Biochemist: How does a small helical protein hold a surface where greasy and aromatic side chains lie among charged ones? It has to cover the former without stranding the latter away from water. Our target is a ubiquitin-like protease family domain-containing protein from Trichomonas vaginalis.

The target sequence: MMNYKFVSPYVTQLFQRTPEENAIYLFEDFSFTKYDLIFFPISNLRTDHLCHWSLVVWCSGKKNRFLHFDSLKNRNIIPAKNFVQKIIHCLKIKSYSFKNMKGPIQDNTTDCGMYLMAIMDEIATTRKVSEEMKTKITPDYIKNFRTLLSQCIANYNTTLKGWECYREMLTN

The starting binder, a 72-residue minibinder: DRVLEQDAKDVERADAEIAAFGLELLDSGETDRAVLERRAEEFIADMRRKFGDAAARKARKITSMVINQILA

Structure prediction before any mutation:
Amino acid sequence: MMNYKFVSPYVTQLFQRTPEENAIYLFEDFSFTKYDLIFFPISNLRTDHLCHWSLVVWCSGKKNRFLHFDSLKNRNIIPAKNFVQKIIHCLKIKSYSFKNMKGPIQDNTTDCGMYLMAIMDEIATTRKVSEEMKTKITPDYIKNFRTLLSQCIANYNTTLKGWECYREMLTN
Amino acid sequence: DRVLEQDAKDVERADAEIAAFGLELLDSGETDRAVLERRAEEFIADMRRKFGDAAARKARKITSMVINQILA
Repeated sequence: MMNYKFVSPYVTQLFQRTPEENAIYLFEDFSFTKYDLIFFPISNLRTDHLCHWSLVVWCSGKKNRFLHFDSLKNRNIIPAKNFVQKIIHCLKIKSYSFKNMKGPIQDNTTDCGMYLMAIMDEIATTRKVSEEMKTKITPDYIKNFRTLLSQCIANYNTTLKGWECYREMLTN
Repeated sequence: DRVLEQDAKDVERADAEIAAFGLELLDSGETDRAVLERRAEEFIADMRRKFGDAAARKARKITSMVINQILA
């Protein structure tokens, strides 16, 4: 059984904006060794229409793998590399790798949040972190995923299934 | 089990609120130490009331860090 952690975008955003020497305080009580996969929603820190969110996944093990999924391809590769460098320096991780994954690519400029959530959902559901998801998570898939997410939110107080879906989405 | 589950959710909520407040301070444009410290103390008191002493201690560490960053 894999243990997952979804880190709040507020926490990752403050971490990204905090000097390395102080950034560790944000994770002081966080026991990274409890989790097999940790999901970090990251941003390019823009406040205009070019703001873009993407995902760094930390797969722990003998060698720590940091995998970046960016639905606008290379938009966030620099912010992602900087994020990982700060993490490994703060936590003194010596054995690691970074890979910019060839995952799902959006066909617009507005769906990065939906792709982010769909990628996390796919990984959590299948227990696989692979590039195979790019053939599954298409623009049509995202349209259906948006509808499903809306239905889960609408059903929050009516079913346990709706509650489970809602809770999974909120643990980010 | 339910109490422990609620406590875990409260910790996650507290961490998110602390980070959101830190971001709010960074984005405020405020550079007066007294004003920043007053806002931080109000926030810390609120966190203690809502989530307890552990959350308040973390809130104090993070707000101090952010204020020093602003004033550097």

Structural biologist: Every structure and every change in binding here is computed, not measured. Each trial mutates the incumbent, the best design so far, and is compared with it.

Biochemist: Take L4T. The binder's Leu4, in helix 1, has no steady target contact. Is that an upgrade?

Structural biologist: Yes, a predicted upgrade, and it becomes the incumbent. Thr4 makes no steady contact either, so the contacts don't explain the gain.

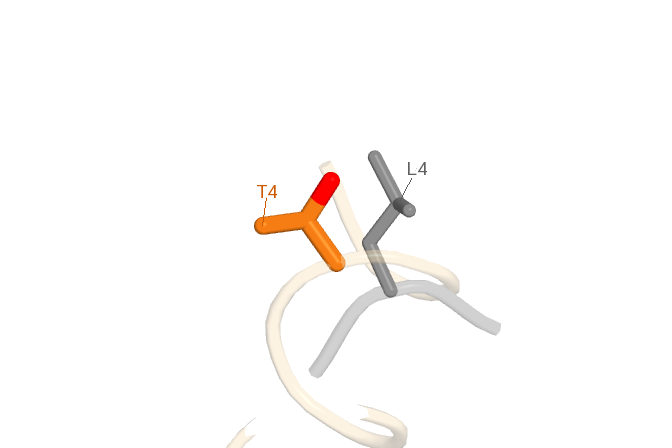
L4T with the old binder laid onto the new pose and no target residue close enough to draw; close-ups show old side chains gray, new ones orange and target residues blue. Throughout, dashed lines are the polar contacts of just the one model drawn; the text follows the consensus of the predictions, so the two can differ.

Biochemist: Would E12G, R13L and E42A strengthen the grip? Of these, only Glu12 engages the target, through a salt bridge to its Lys5.

Structural biologist: No, predicted binding stays roughly level, so the incumbent stands. The bridge goes and none of the new residues makes steady contact, while the binder's Lys58 gains a hydrogen bond to the backbone of target Leu26. Those changes may offset each other.

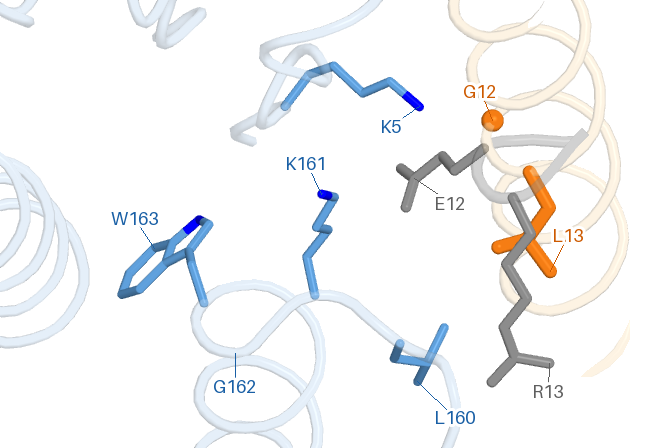
E12G and R13L with target Lys5, Lys161 and Trp163.

Biochemist: Ile62, in helix 4, rests against target Tyr25 and Leu26. Does I62L qualify as an improvement?

Structural biologist: It doesn't; modelled binding goes down. Leu62 keeps target Leu26 but loses Tyr25. These side chains are isomers, so shape probably matters beyond greasiness.

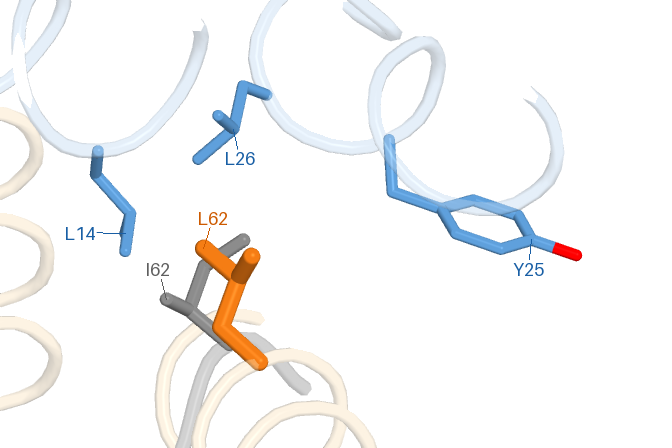
I62L with target Leu14, Tyr25 and Leu26.

Biochemist: Would L23I, L26I and I62N improve on the incumbent? In helix 2, Leu23 lies against target Tyr10, Gln13, Leu14 and Arg17, and the binder's own Leu26 against Arg17. Ile62 covers target Tyr25 and Leu26.

Structural biologist: No, a large predicted setback. Ile23 loses Arg17, while Ile26 and Asn62 only graze the target, though the binder's Met65 picks up target Leu26. Thinner packing at three places is the likely cost, but I can't apportion it.

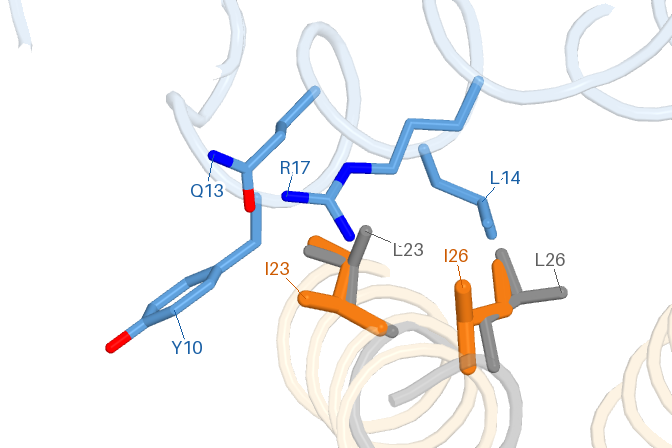
L23I and L26I with target Tyr10, Gln13, Leu14 and Arg17.

Biochemist: With I62F putting a ring where Ile62 meets target Tyr25 and Leu26, would the binder hold more firmly?

Structural biologist: No, less firmly in the prediction. Phe62 keeps both partners, but the binder's Leu23 loses target Arg17. The extra bulk may disturb how neighbouring helix 2 sits.

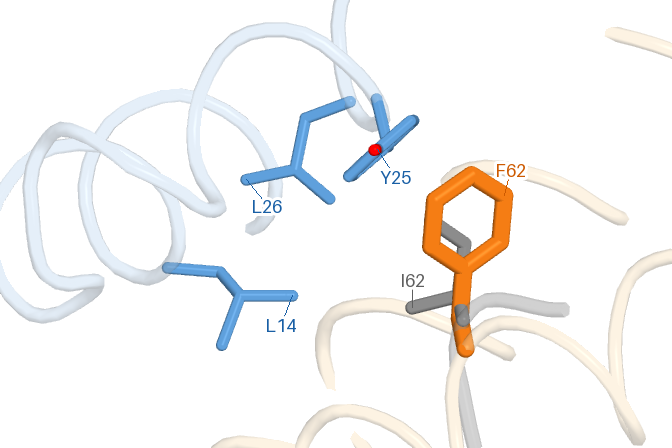
I62F with target Leu14, Tyr25 and Leu26.

Biochemist: Do A19L, L23V and L26K bring stronger binding? Ala19 nestles against target Tyr10, Val11 and Leu14, and the two leucines share target Arg17.

Structural biologist: No, predicted binding weakens sharply, leaving no trustworthy pose. Leu19 might crowd the surface, Val23 might fall short, and Lys26 might repel Arg17.

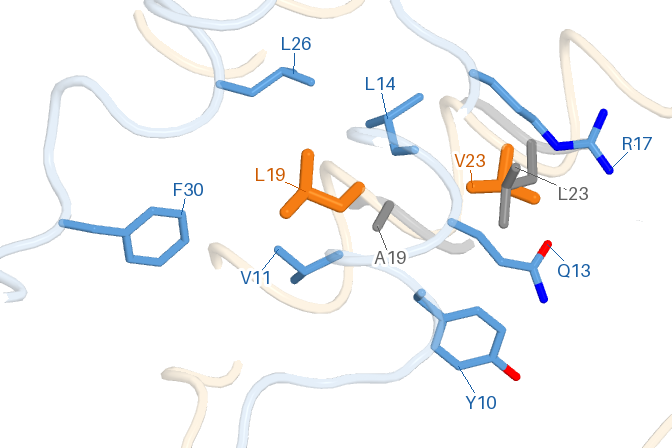
L23V and A19L with target Tyr10, Val11, Leu14 and Arg17.

Biochemist: Suppose we swap in A16S, D27W and I62W. Ala16 brushes target Ser8, Tyr10 and Val11, Asp27 pairs with target Arg17, and Ile62 has its usual partners. An upgrade?

Structural biologist: No, a steep predicted downgrade, with the binder's placement uncertain. Removing a salt bridge while adding two bulky rings could explain it, though no mutation is isolated.

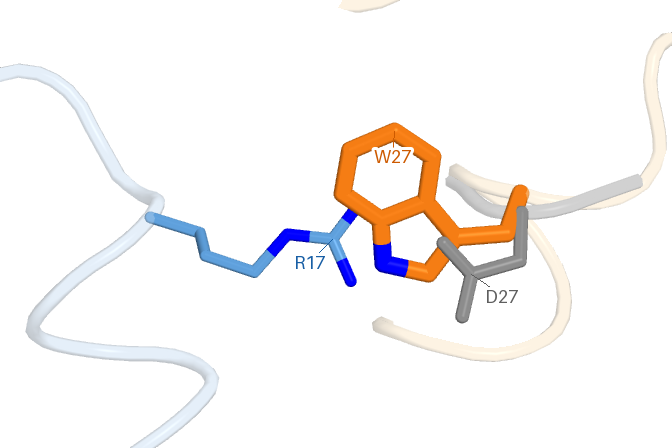
D27W with target Arg17, the variant laid onto the earlier design's pose.

Biochemist: Lys58, in helix 4, forms a salt bridge with target Asp29. Would K58R tighten the grip?

Structural biologist: No, computed binding stays about where it is, and we keep lysine. Arg58 retains the bridge and hydrogen-bonds to the backbone of target Tyr25 and Leu26. Additional polar contacts may merely replace bonds to water.

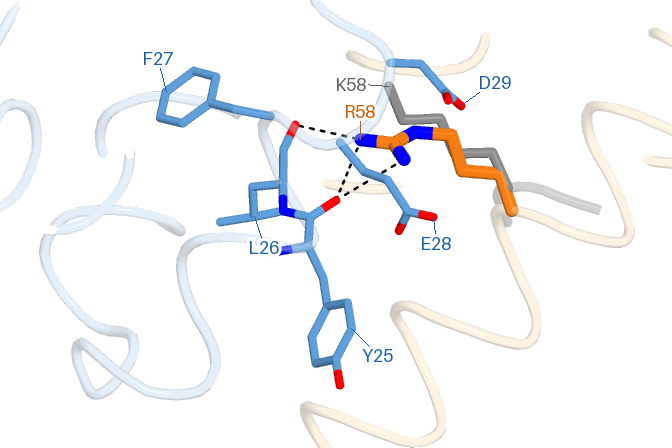
K58R with target Tyr25, Leu26 and Asp29.

Biochemist: Does L26Y make the cut? The binder's Leu26 leans on target Arg17.

Structural biologist: It doesn't; predicted binding falls. Tyr26 reaches target Leu14 as well as Arg17, but the binder's Gln69 loses its hydrogen bond to Arg17's backbone. The ring seems to gain one contact at another's expense.

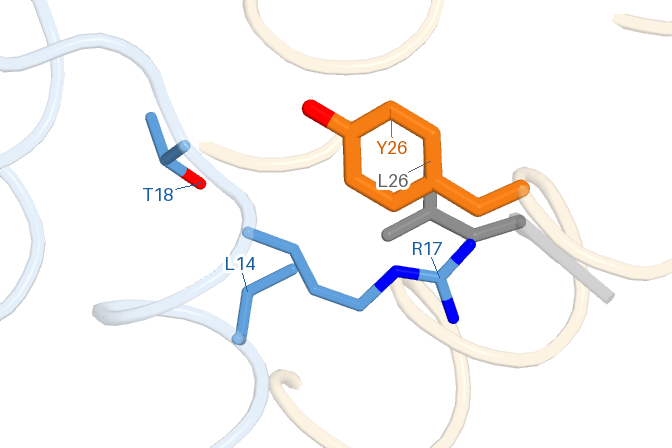
L26Y with target Leu14, Arg17 and Thr18.

Biochemist: Would A19W, G22V and K58N be an improvement? Ala19 sits against target Tyr10, Val11 and Leu14, Gly22 skims Leu14, and Lys58 pairs with target Asp29.

Structural biologist: No, a major predicted setback, without a reliable pose. Enlarging two tiny residues facing Leu14 plausibly holds helix 2 off the surface, and asparagine cannot form the salt bridge.

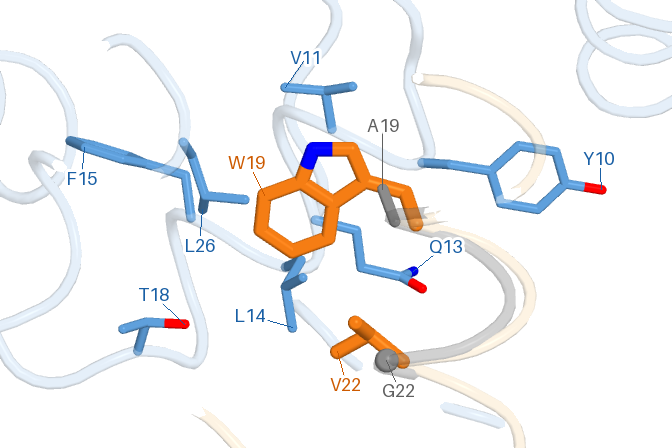
A19W and G22V with target Tyr10, Val11 and Leu14, the variant laid onto the earlier design's pose.

Biochemist: Would it hold more firmly with E17V, A19F and L23R? Glu17 pairs with target Lys161, while Ala19 and Leu23 share target Tyr10 and Leu14.

Structural biologist: No, far less firmly by prediction, and no convincing complex emerges. A lost bridge, a ring at position 19 and a positive charge near target Arg17 are all suspects.

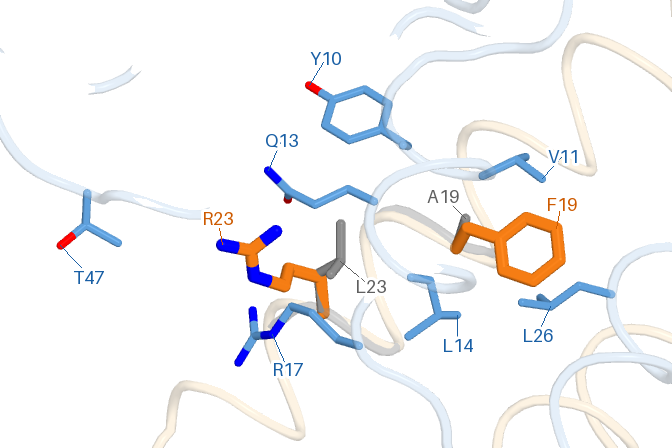
A19F and L23R with target Tyr10, Leu14 and Arg17, the variant laid onto the earlier design's pose.

Biochemist: Do V11G, R13E and A16S give stronger binding? Val11 and Arg13 have no steady target partners, and Ala16 just grazes target Ser8, Tyr10 and Val11.

Structural biologist: Yes, stronger predicted binding, and all three carry forward. Ser16 hydrogen-bonds to target Ser8, while Gly11 and Glu13 make no steady contact. That small hydroxyl is an attractive explanation, but it isn't tested alone, and it doesn't rescue the earlier double-tryptophan variant.

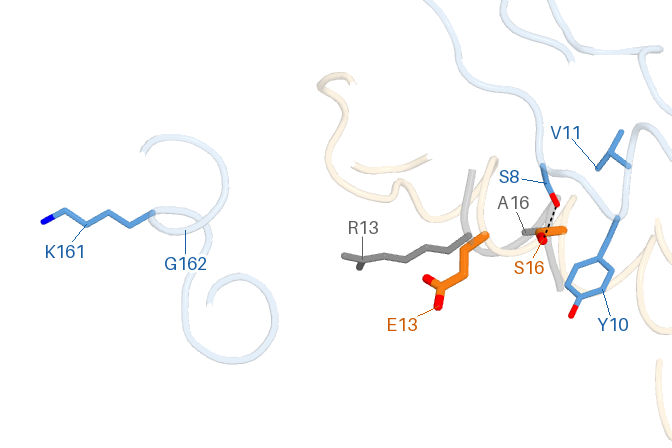
A16S and R13E with target Ser8, Tyr10 and Lys161.

Biochemist: Suppose L23P replaces the leucine spanning target Tyr10, Gln13, Leu14 and Arg17. Upgrade?

Structural biologist: No, a severe predicted downgrade, with no dependable pose. Proline lacks both leucine's reach and the amide hydrogen a helix needs, so packing and helix 2 itself probably suffer.

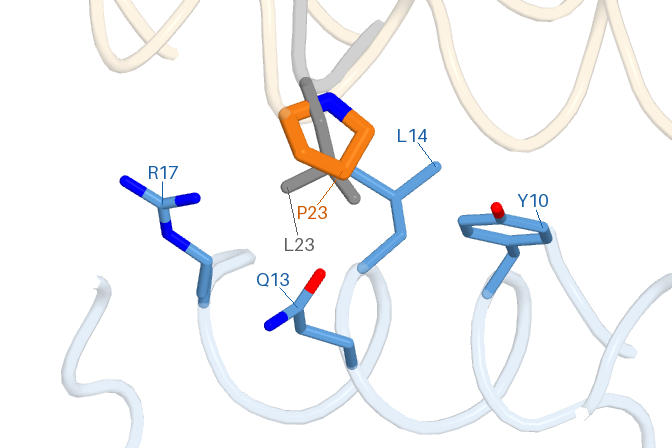
L23P with target Tyr10, Gln13, Leu14 and Arg17.

Biochemist: Would L26V, K58R and K61R strengthen the grip? Binder Leu26 touches target Arg17, Lys58 now bonds to the backbone of target Leu26, and Lys61 lies on target Tyr25 and pairs with Glu28.

Structural biologist: No, the modelled grip weakens. The pose shifts and both arginines bridge target Glu28 and Asp29, but Val26 hardly reaches Arg17 and position 61 loses Tyr25. Extra salt bridges apparently don't make up for lost packing.

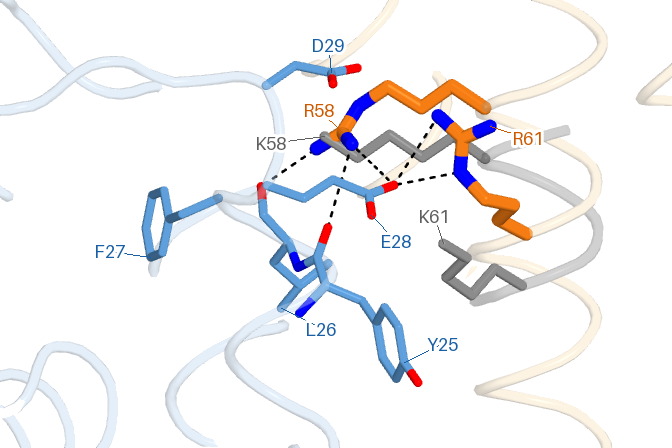
K58R and K61R with target Tyr25, Glu28 and Asp29.

Biochemist: Do E5K, G22K and L23F qualify? Glu5 has no steady partner, Gly22 skims target Leu14, and Leu23 covers that residue along with Tyr10, Gln13 and Arg17.

Structural biologist: They don't; predicted binding plunges and the pose becomes unreliable. Lys22 would bring bulk and charge against a leucine, and Phe23 may not fit, but their effects can't be separated.

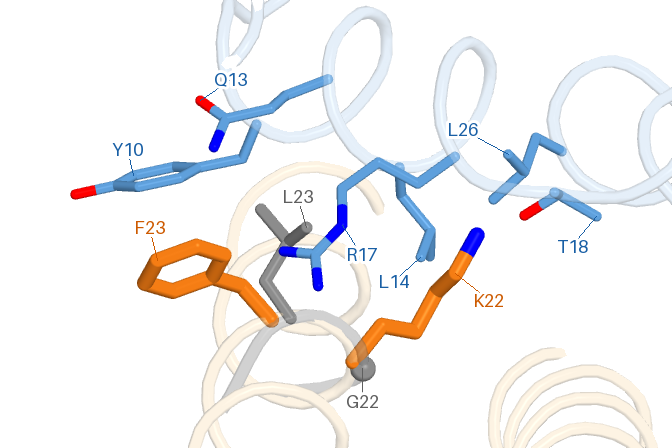
L23F and G22K with target Tyr10, Leu14 and Arg17, the variant laid onto the earlier design's pose.

Biochemist: Would V3S, A20V and I62M improve on the incumbent? Val3 has no steady contact, Ala20 touches target Tyr10, and Ile62 meets target Tyr25 and Leu26.

Structural biologist: No, a predicted setback. Ser3 stays uninvolved and Val20 keeps Tyr10, but Met62 only brushes target Leu14 and Leu26. The pose shifts, and Lys61 trades target Glu28 for Asp29. Looser packing at position 62 is a plausible contributor.

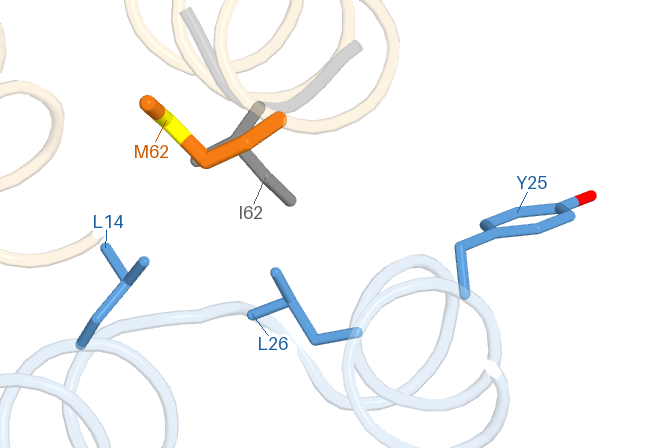
I62M with target Leu14, Tyr25 and Leu26.

Biochemist: Would it hold more firmly with E5D, D7F and A8V? None of these helix 1 residues steadily touches the target.

Structural biologist: Yes, more firmly in the prediction, and all three are kept. The pose shifts: Phe7 settles against target Phe6, Met117, Met120 and Trp163, Val8 against Tyr156 and Trp163, and Asp5 grazes Tyr156. Binder Val3 also gains target Phe6 and Ala124. Covering this hydrophobic patch probably outweighs Glu12 losing target Lys5 and Asp1 approaching target Asp121, though the credit belongs to the set.

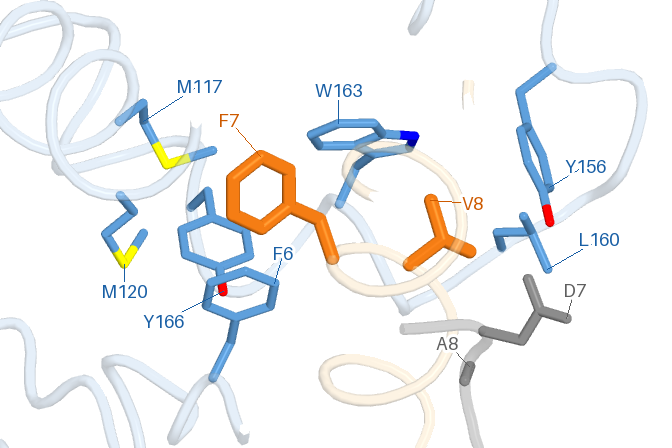
D7F and A8V with target Phe6, Met117, Met120, Tyr156 and Trp163, the old binder laid onto the new pose.

Biochemist: Which design comes out best?

Structural biologist: That one, carrying L4T, E5D, D7F, A8V, V11G, R13E and A16S. It is predicted to bind far better than the start, with a confidently modelled interface.

Its sequence: DRVTDQFVKDGEEADSEIAAFGLELLDSGETDRAVLERRAEEFIADMRRKFGDAAARKARKITSMVINQILA

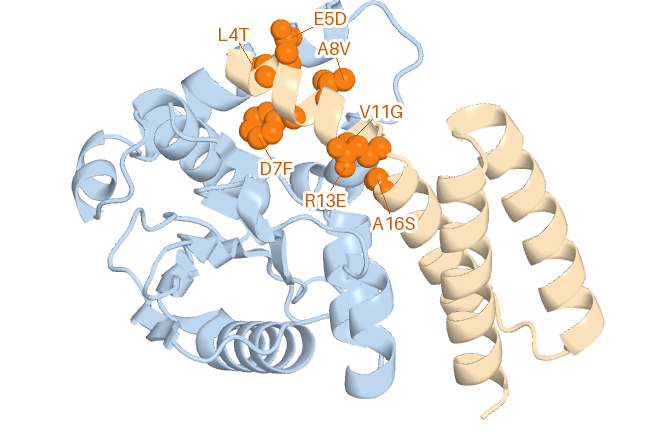
The final complex, target pale blue and binder pale orange, with side chains that differ from the start as orange spheres.

Biochemist: So what does this target want from a binder?

Structural biologist: The predictions favor snug packing in three places. On binder helix 1, aromatic Phe7 and compact Val3, Thr4 and Val8 cover the patch around target Phe6 and Trp163. On helix 2, small Ala19, Ala20 and Gly22 let the binder approach target Tyr10 and Leu14, with leucines at 23 and 26 reaching Arg17. On helix 4, Ile62 fits target Tyr25 and Leu26, and Met65 lies against Thr18 and Asn22.

Polar partners complete the modelled interface: binder Ser16 with target Ser8, Asp10 and Glu13 with Lys5, Asp27 and Gln69 with Arg17, and Lys58 and Lys61 with Asp29 and Glu28.

The predictions argue against bulk at 19 or 22, although those mutations always come with others, and against proline at 23. No variant replacing binder Leu23, Leu26 or Ile62 matches its incumbent, even with similar side chains. Above all, avoid giving up close packing for extra salt bridges.